One aspartate, on a helix of chemosensory protein CSP2 from Olethreutinae, takes hydrogen bonds from three side chains of our starting nanobody. Every structure and outcome here is a computed prediction, untested by experiment.

The target: MRLLILLSLGLFAGTMAGDIEDMFKVDPEPLLKDQDKWKVLFECLMDRAPCGEYQIVRDTLPKVLASKCEQCTPEQKEKLDNVVKAYLDKYPKDYAEIMNKYFPKPE

The starting binder: EVQLLESGGGLVQPGGSLRLSCAASGFNFDFYEMSWVRQAPGKGPEWVSGISAVLGSTYYADSVKGRFTISRDNSKNTLYLQMNSLRAEDTAVYYCARGGRDDLEELMDRKYRGQGTLVTVSS

In silico complex, binder last:
Amino acid sequence: MRLLILLSLGLFAGTMAGDIEDMFKVDPEPLLKDQDKWKVLFECLMDRAPCGEYQIVRDTLPKVLASKCEQCTPEQKEKLDNVVKAYLDKYPKDYAEIMNKYFPKPE
Amino acid sequence: EVQLLESGGGLVQPGGSLRLSCAASGFNFDFYEMSWVRQAPGKGPEWVSGISAVLGSTYYADSVKGRFTISRDNSKNTLYLQMNSLRAEDTAVYYCARGGRDDLEELMDRKYRGQGTLVTVSS
């Protein structure tokens, strides 16, 4: 009942564009510099630990990657391309585990 | 270890088209940004086009925008470059390379590129 009212009033906070914007508020720089912070996000993405402050990333990133960021602005898409490249370079083994979980090889 | 093999080069008249292919192996192709780099006879290398890994975003040098189209097929581990409206100045050896546009010296490192395929645009 209340959800339908919120949708009709445009107060739905779970819009894909809004979720993407909120996900991009998570600063990638501390994660690249601090392995302990990275491990919190990594274990959250692997569903092995609570996400805490990274819940928006856990809820949004798989959808963004599956849709190839089709609802991202051009700036957001470029930022995500750069972040992916940086994490692959810094944490290649963890990156591979995340990608295998969310994009398993067909064969 | 990175193995890249370009094909599809040849002789073509101005205004013509060619499609280059690059077969990749020895690494997880899906994880990496890929580029085309070219080197004309007697000139330094020039980054031509790139395509990002996960998102598939495409990027082009100004000299080729609107004429060239980069694409990838991750199921076939293959990178493509469709070249239309070819001009004499497009004559070059074209290299497939793993990496992005900000690393041209690394893209030309033989560890990260193939042997190249020659494109000649001449009457």

Numbering runs sequentially along each chain, without an antibody scheme. That aspartate is target Asp81, and its partners are Ser52, Ser57 and Tyr59 in the binder's CDR2 loop. Nearby, binder Leu55 rests against target Lys68, Cys69, Lys77, Leu80 and Asp81. In CDR1, binder Phe31 covers target Tyr95, Ala96 and Met99. Each trial mutates the baseline, the best design so far.

Q: Would S52H with L55H be a gain or a loss for binding?

A: A large predicted loss. Binder Ser52's hydrogen bond and Leu55's packing give way to a complex with no dependable pose. Histidine is bulkier than serine and more polar than leucine, so either mutation could be responsible.

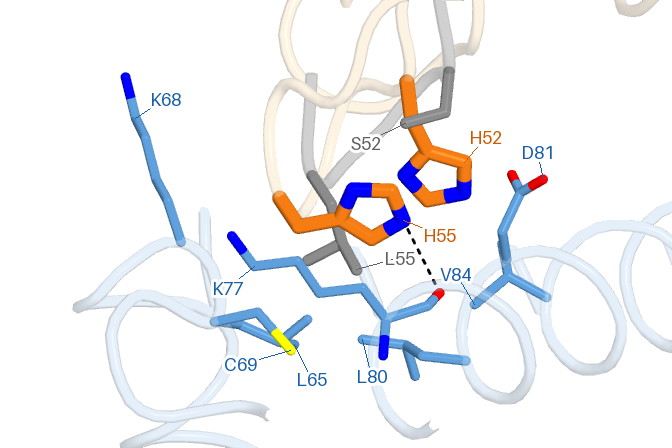
S52H and L55H near target Lys77, Leu80 and Asp81, with old side chains gray, new ones orange and target residues blue. Each close-up shows one of several predicted models, with close polar atoms joined by dashes; the discussion ignores those that don't recur across predictions.

Q: Does the N28R variant hold onto the target as well as before?

A: Yes, and it is predicted to hold better. In CDR1, binder Asn28 only grazes target Lys105, whereas arginine lies against it and hydrogen-bonds to target Asn100, probably thanks to its longer reach. Binder Leu55 also picks up target Leu65. N28R joins the baseline.

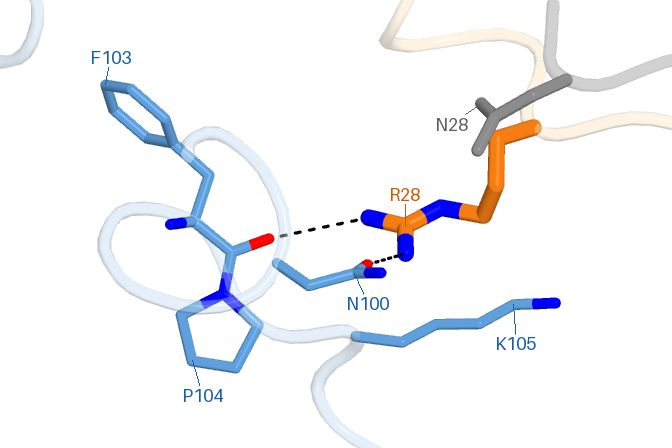
N28R beside target Asn100, Phe103, Pro104 and Lys105.

Q: Could L55Y with D102W cost the binder some of its grip?

A: Yes, the modelled grip loosens sharply. Large rings replace both the binder's well-packed Leu55 and its CDR3 Asp102, which forms a salt bridge with target Lys85. The variant has no reliable placement, so crowding and lost charge are both only suspects.

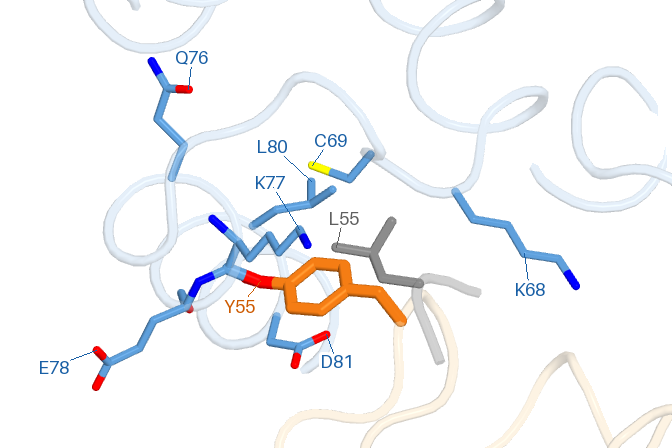
L55Y among target Lys68, Cys69, Lys77 and Leu80.

Q: Does F31Y with L55Q weaken binding?

A: Yes, predicted binding falls steeply, and the pose becomes uncertain. In the baseline, binder Phe31 touches target Ala96 and Met99, while binder Leu55 touches target Leu65 and Leu80. Both mutations bring polar groups to these greasy surfaces, a plausible mismatch.

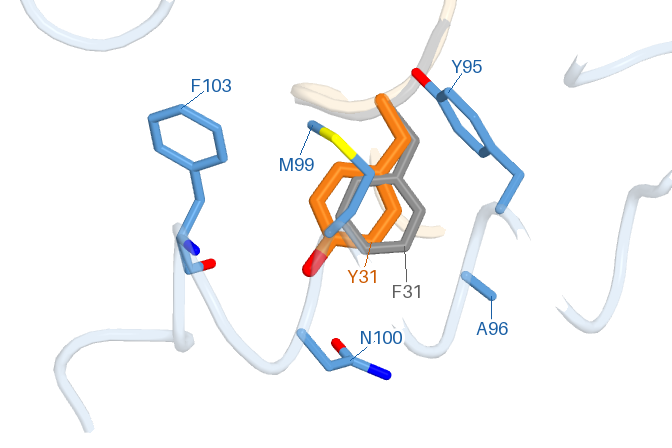
F31Y, laid onto the baseline pose, with target Tyr95, Ala96 and Met99.

Q: Would D30N with S52D be a gain or a loss?

A: A heavy computed loss, with no convincing pose. Binder Asp30 only brushes target Phe103, but binder Ser52 bonds to target Asp81. An aspartate there would put two negative charges together, a likely cause that this pairing cannot isolate.

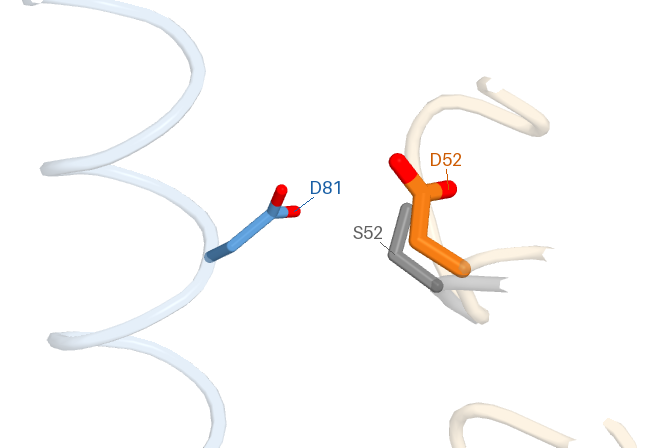
S52D beside target Asp81.

Q: Does the S57H variant hold on as well as the baseline?

A: No, it is expected to hold less well. Binder Ser57's hydrogen bond to target Asp81 dwindles to a faint touch, and packing on target Tyr95 and Leu65 is lost elsewhere. The small hydroxyl seems to fit where a ring does not.

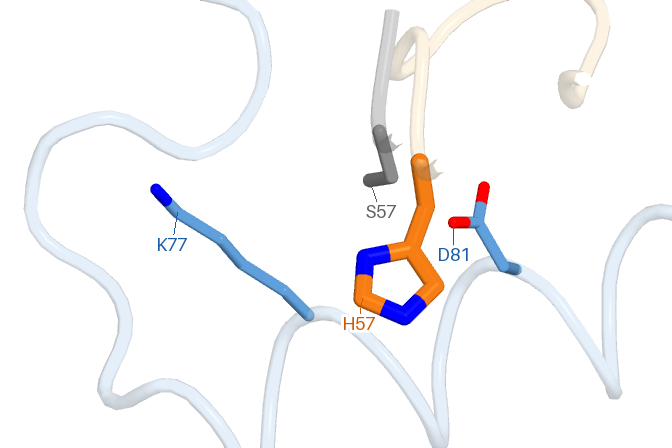
S57H near target Lys77 and Asp81.

Q: Could L55K with S57H cost some grip?

A: Yes, the predicted grip loosens greatly, and no trustworthy pose remains. This is worse than S57H alone, which suggests lysine adds harm, perhaps by trading leucine's packing for a positive charge near target Lys68 and Lys77.

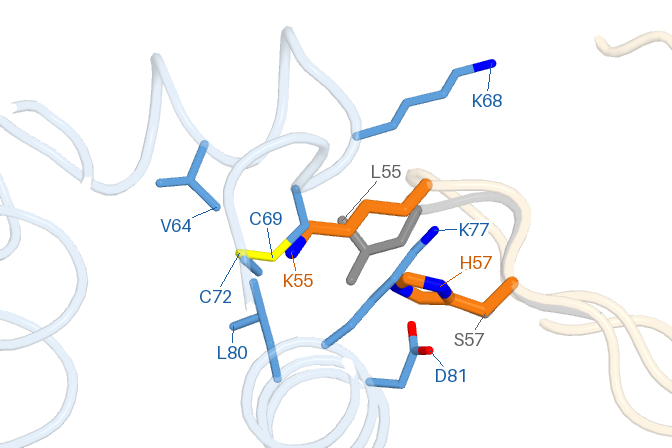
L55K and S57H, laid onto the baseline pose, with target Lys68, Lys77, Leu80 and Asp81.

Q: Does S57G with G100E weaken binding?

A: Yes, severely, as modelled. In CDR3, binder Glu100 forms a salt bridge with target Lys85, which glycine hardly reaches. But binder position 57 loses its hydroxyl and its bond to target Asp81. That may matter more than the new bridge, though the two effects are not separated.

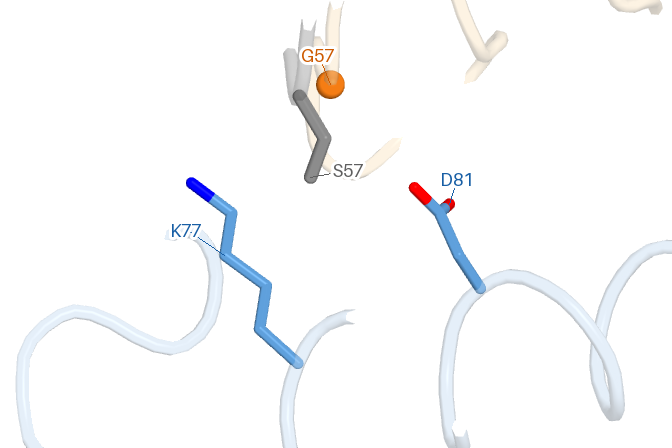
S57G near target Lys77 and Asp81.

Q: Would D30E with L55I be a gain or a loss?

A: A predicted gain. Binder Glu30 settles against target Phe103 and Pro106, where aspartate only skims Phe103. Binder Ile55 stays hydrophobic and keeps target Cys69, Lys77 and Leu80, though it touches less than leucine. Elsewhere, binder Phe31 gains target Asn100 and binder Asn74 gains target Pro106, while binder Arg28 slips off target Lys105. Neither mutation can claim the credit alone, and both enter the baseline.

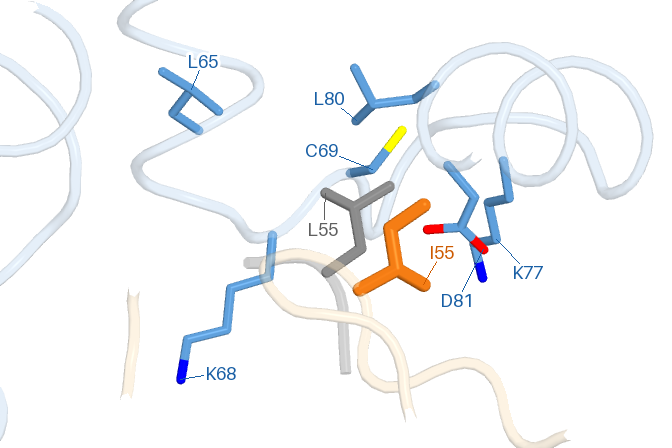
L55I among target Cys69, Lys77 and Leu80.

Q: Does the variant with E30D and F31I hold on as well as before?

A: Yes, and the computed hold improves. Binder position 30 returns to aspartate yet keeps target Phe103 and Pro106. Binder Ile31 retains the backbone hydrogen bond to target Tyr95 and the packing on Met99 and Phe103, while trading contact with target Asn100 for packing on Tyr95 and Ala96. Binder Arg28 regains target Lys105 and bonds to the backbone of target Met99 and Phe103. Smaller side chains may let the loop sit closer. Both mutations carry forward.

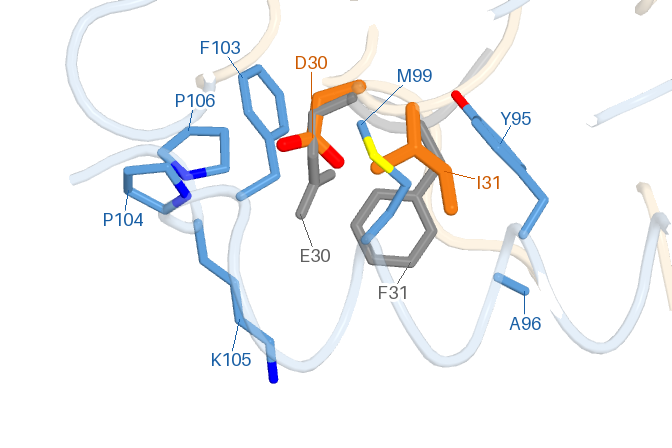
E30D and F31I with target Tyr95, Ala96, Met99, Phe103 and Pro106.

Q: Could D30F with Y59R cost the binder some grip?

A: Yes, the modelled grip is far looser. Binder Phe30 touches the same residues as aspartate, but binder Arg59 gives up tyrosine's hydrogen bond to target Asp81 and scarcely reaches target Glu78. Binder Arg28 also loses its newly gained contacts, so the damage could come from either loop.

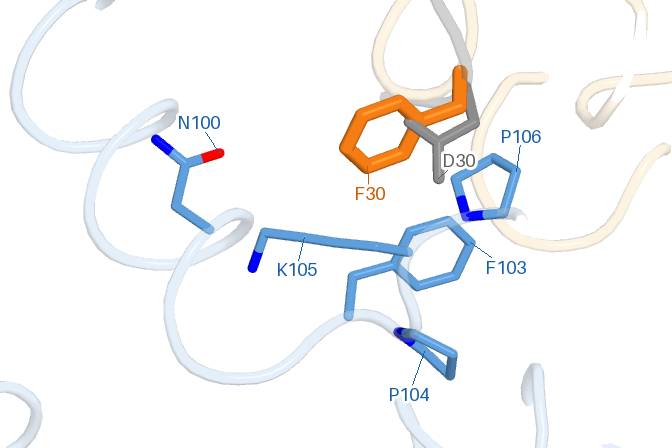
D30F beside target Phe103, Lys105 and Pro106.

Q: Does R28P with I55K weaken binding?

A: Yes, predicted binding is much weaker, and the binder cannot be placed with confidence. Proline cannot supply arginine's hydrogen bonds to target Asn100 and the nearby backbone, and lysine puts a charge where isoleucine meets target Cys69, Lys77 and Leu80. Both may contribute.

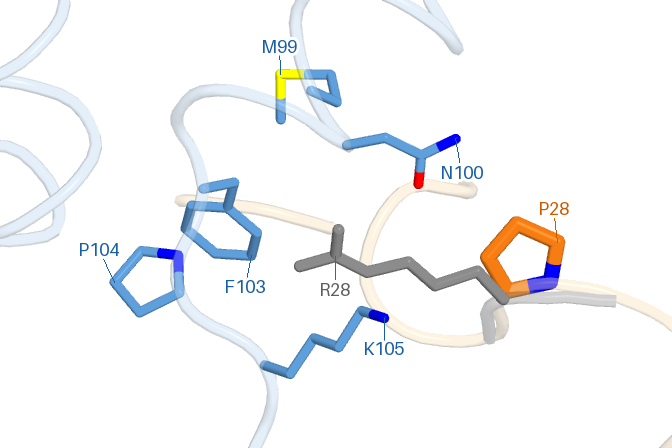
R28P, laid onto the baseline pose, with target Met99, Asn100, Phe103 and Pro104.

Q: Would S52R be a gain or a loss?

A: A computed gain. Serine's hydrogen bond to target Asp81 becomes a salt bridge, and the arginine also bonds to target Asn82 and leans on target Lys85. Charge and reach probably both help. Binder Val54 shifts from target Leu65 and Lys68 to Val84, and binder Glu33 comes close to the like charge of target Asp89. S52R joins the baseline.

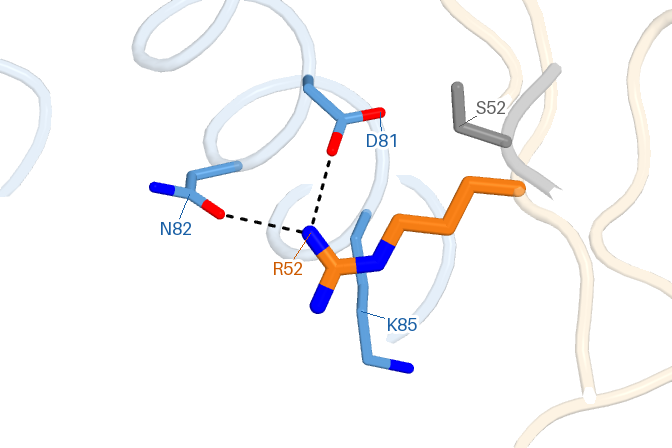
S52R with target Asp81, Asn82 and Lys85.

Q: Does the I31D variant hold on as well as before?

A: No, its predicted hold is far poorer, with no credible pose. Binder Ile31 sits on target Tyr95, Ala96, Met99 and Phe103. Burying a carboxylate on that nonpolar patch would likely strip it of water without offering an opposite charge.

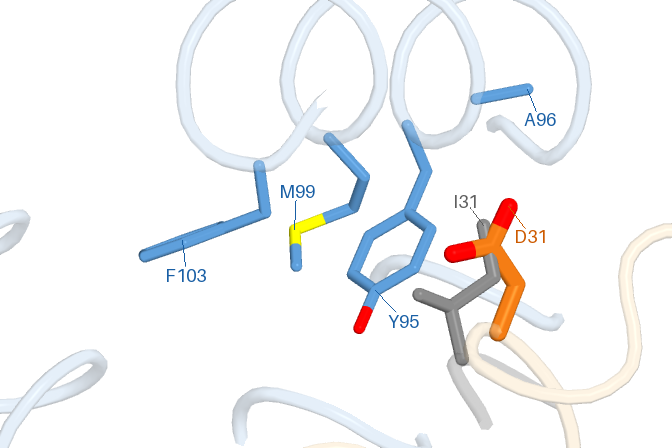
I31D with target Tyr95, Ala96, Met99 and Phe103.

Q: Could D30V cost some grip?

A: Yes, the expected grip loosens a great deal. Valine keeps target Phe103 but loses Pro106. Binder Arg28 also comes off target Lys105, and binder Ile31 off target Phe103. The branched side chain may unsettle the loop, though these modest changes do not fully explain the drop.

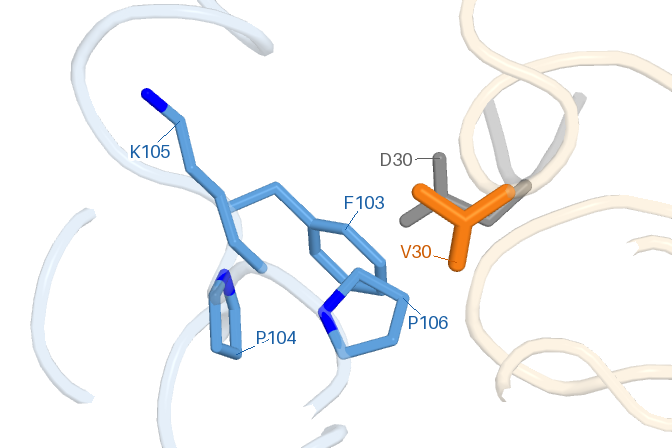
D30V beside target Phe103, Lys105 and Pro106.

Q: Does R52Y weaken binding?

A: Yes, in the prediction it does. Tyrosine rests against target Asp81 and Lys85 but lacks the salt bridge and the bond to target Asn82. New backbone hydrogen bonds from binder Ile55, Gly56 and Ser57 to target Asp81 apparently fail to compensate, and Arg52 stays.

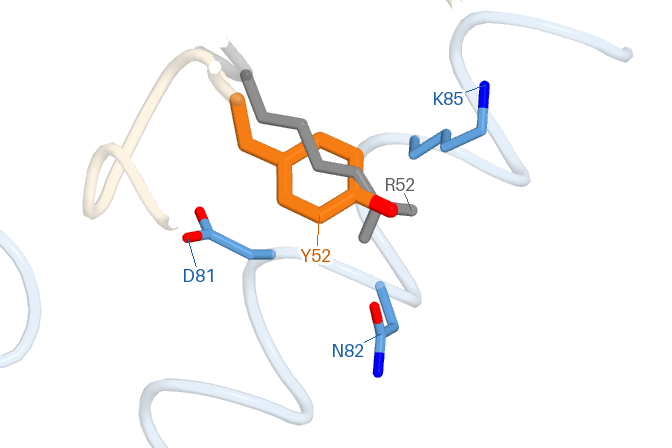
R52Y with target Asp81, Asn82 and Lys85.

The best design carries N28R, F31I, S52R and L55I. It is predicted to bind far better than the start, with a confidently modelled interface.

Its sequence: EVQLLESGGGLVQPGGSLRLSCAASGFRFDIYEMSWVRQAPGKGPEWVSGIRAVIGSTYYADSVKGRFTISRDNSKNTLYLQMNSLRAEDTAVYYCARGGRDDLEELMDRKYRGQGTLVTVSS

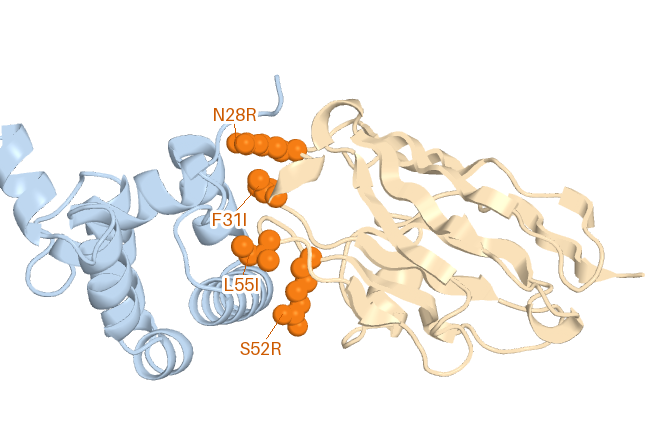
The final complex, with the target pale blue, the binder pale orange and side chains that differ from the start as orange spheres.

The predictions favor a binder that pairs polar anchors with compact hydrophobic side chains on two patches. Around target Asp81, that means arginine at binder position 52 for a salt bridge, serine at 57 for a hydrogen bond, and isoleucine or leucine at 55 against target Lys77 and Leu80. Toward the target's C-terminus, it means arginine at binder position 28 to reach target Asn100 and the neighboring backbone, and a nonpolar residue such as isoleucine at 31. Aspartate or glutamate suits binder position 30, beside target Phe103 and Pro106.

The predictions argue against aspartate at binder position 31, valine at 30, and giving up Ser57 or Arg52. Polar, charged or aromatic residues at 55 also look risky, although each appears only alongside another mutation. An added contact is no guarantee of better predicted binding, especially when it comes with the loss of a side-chain bond to target Asp81.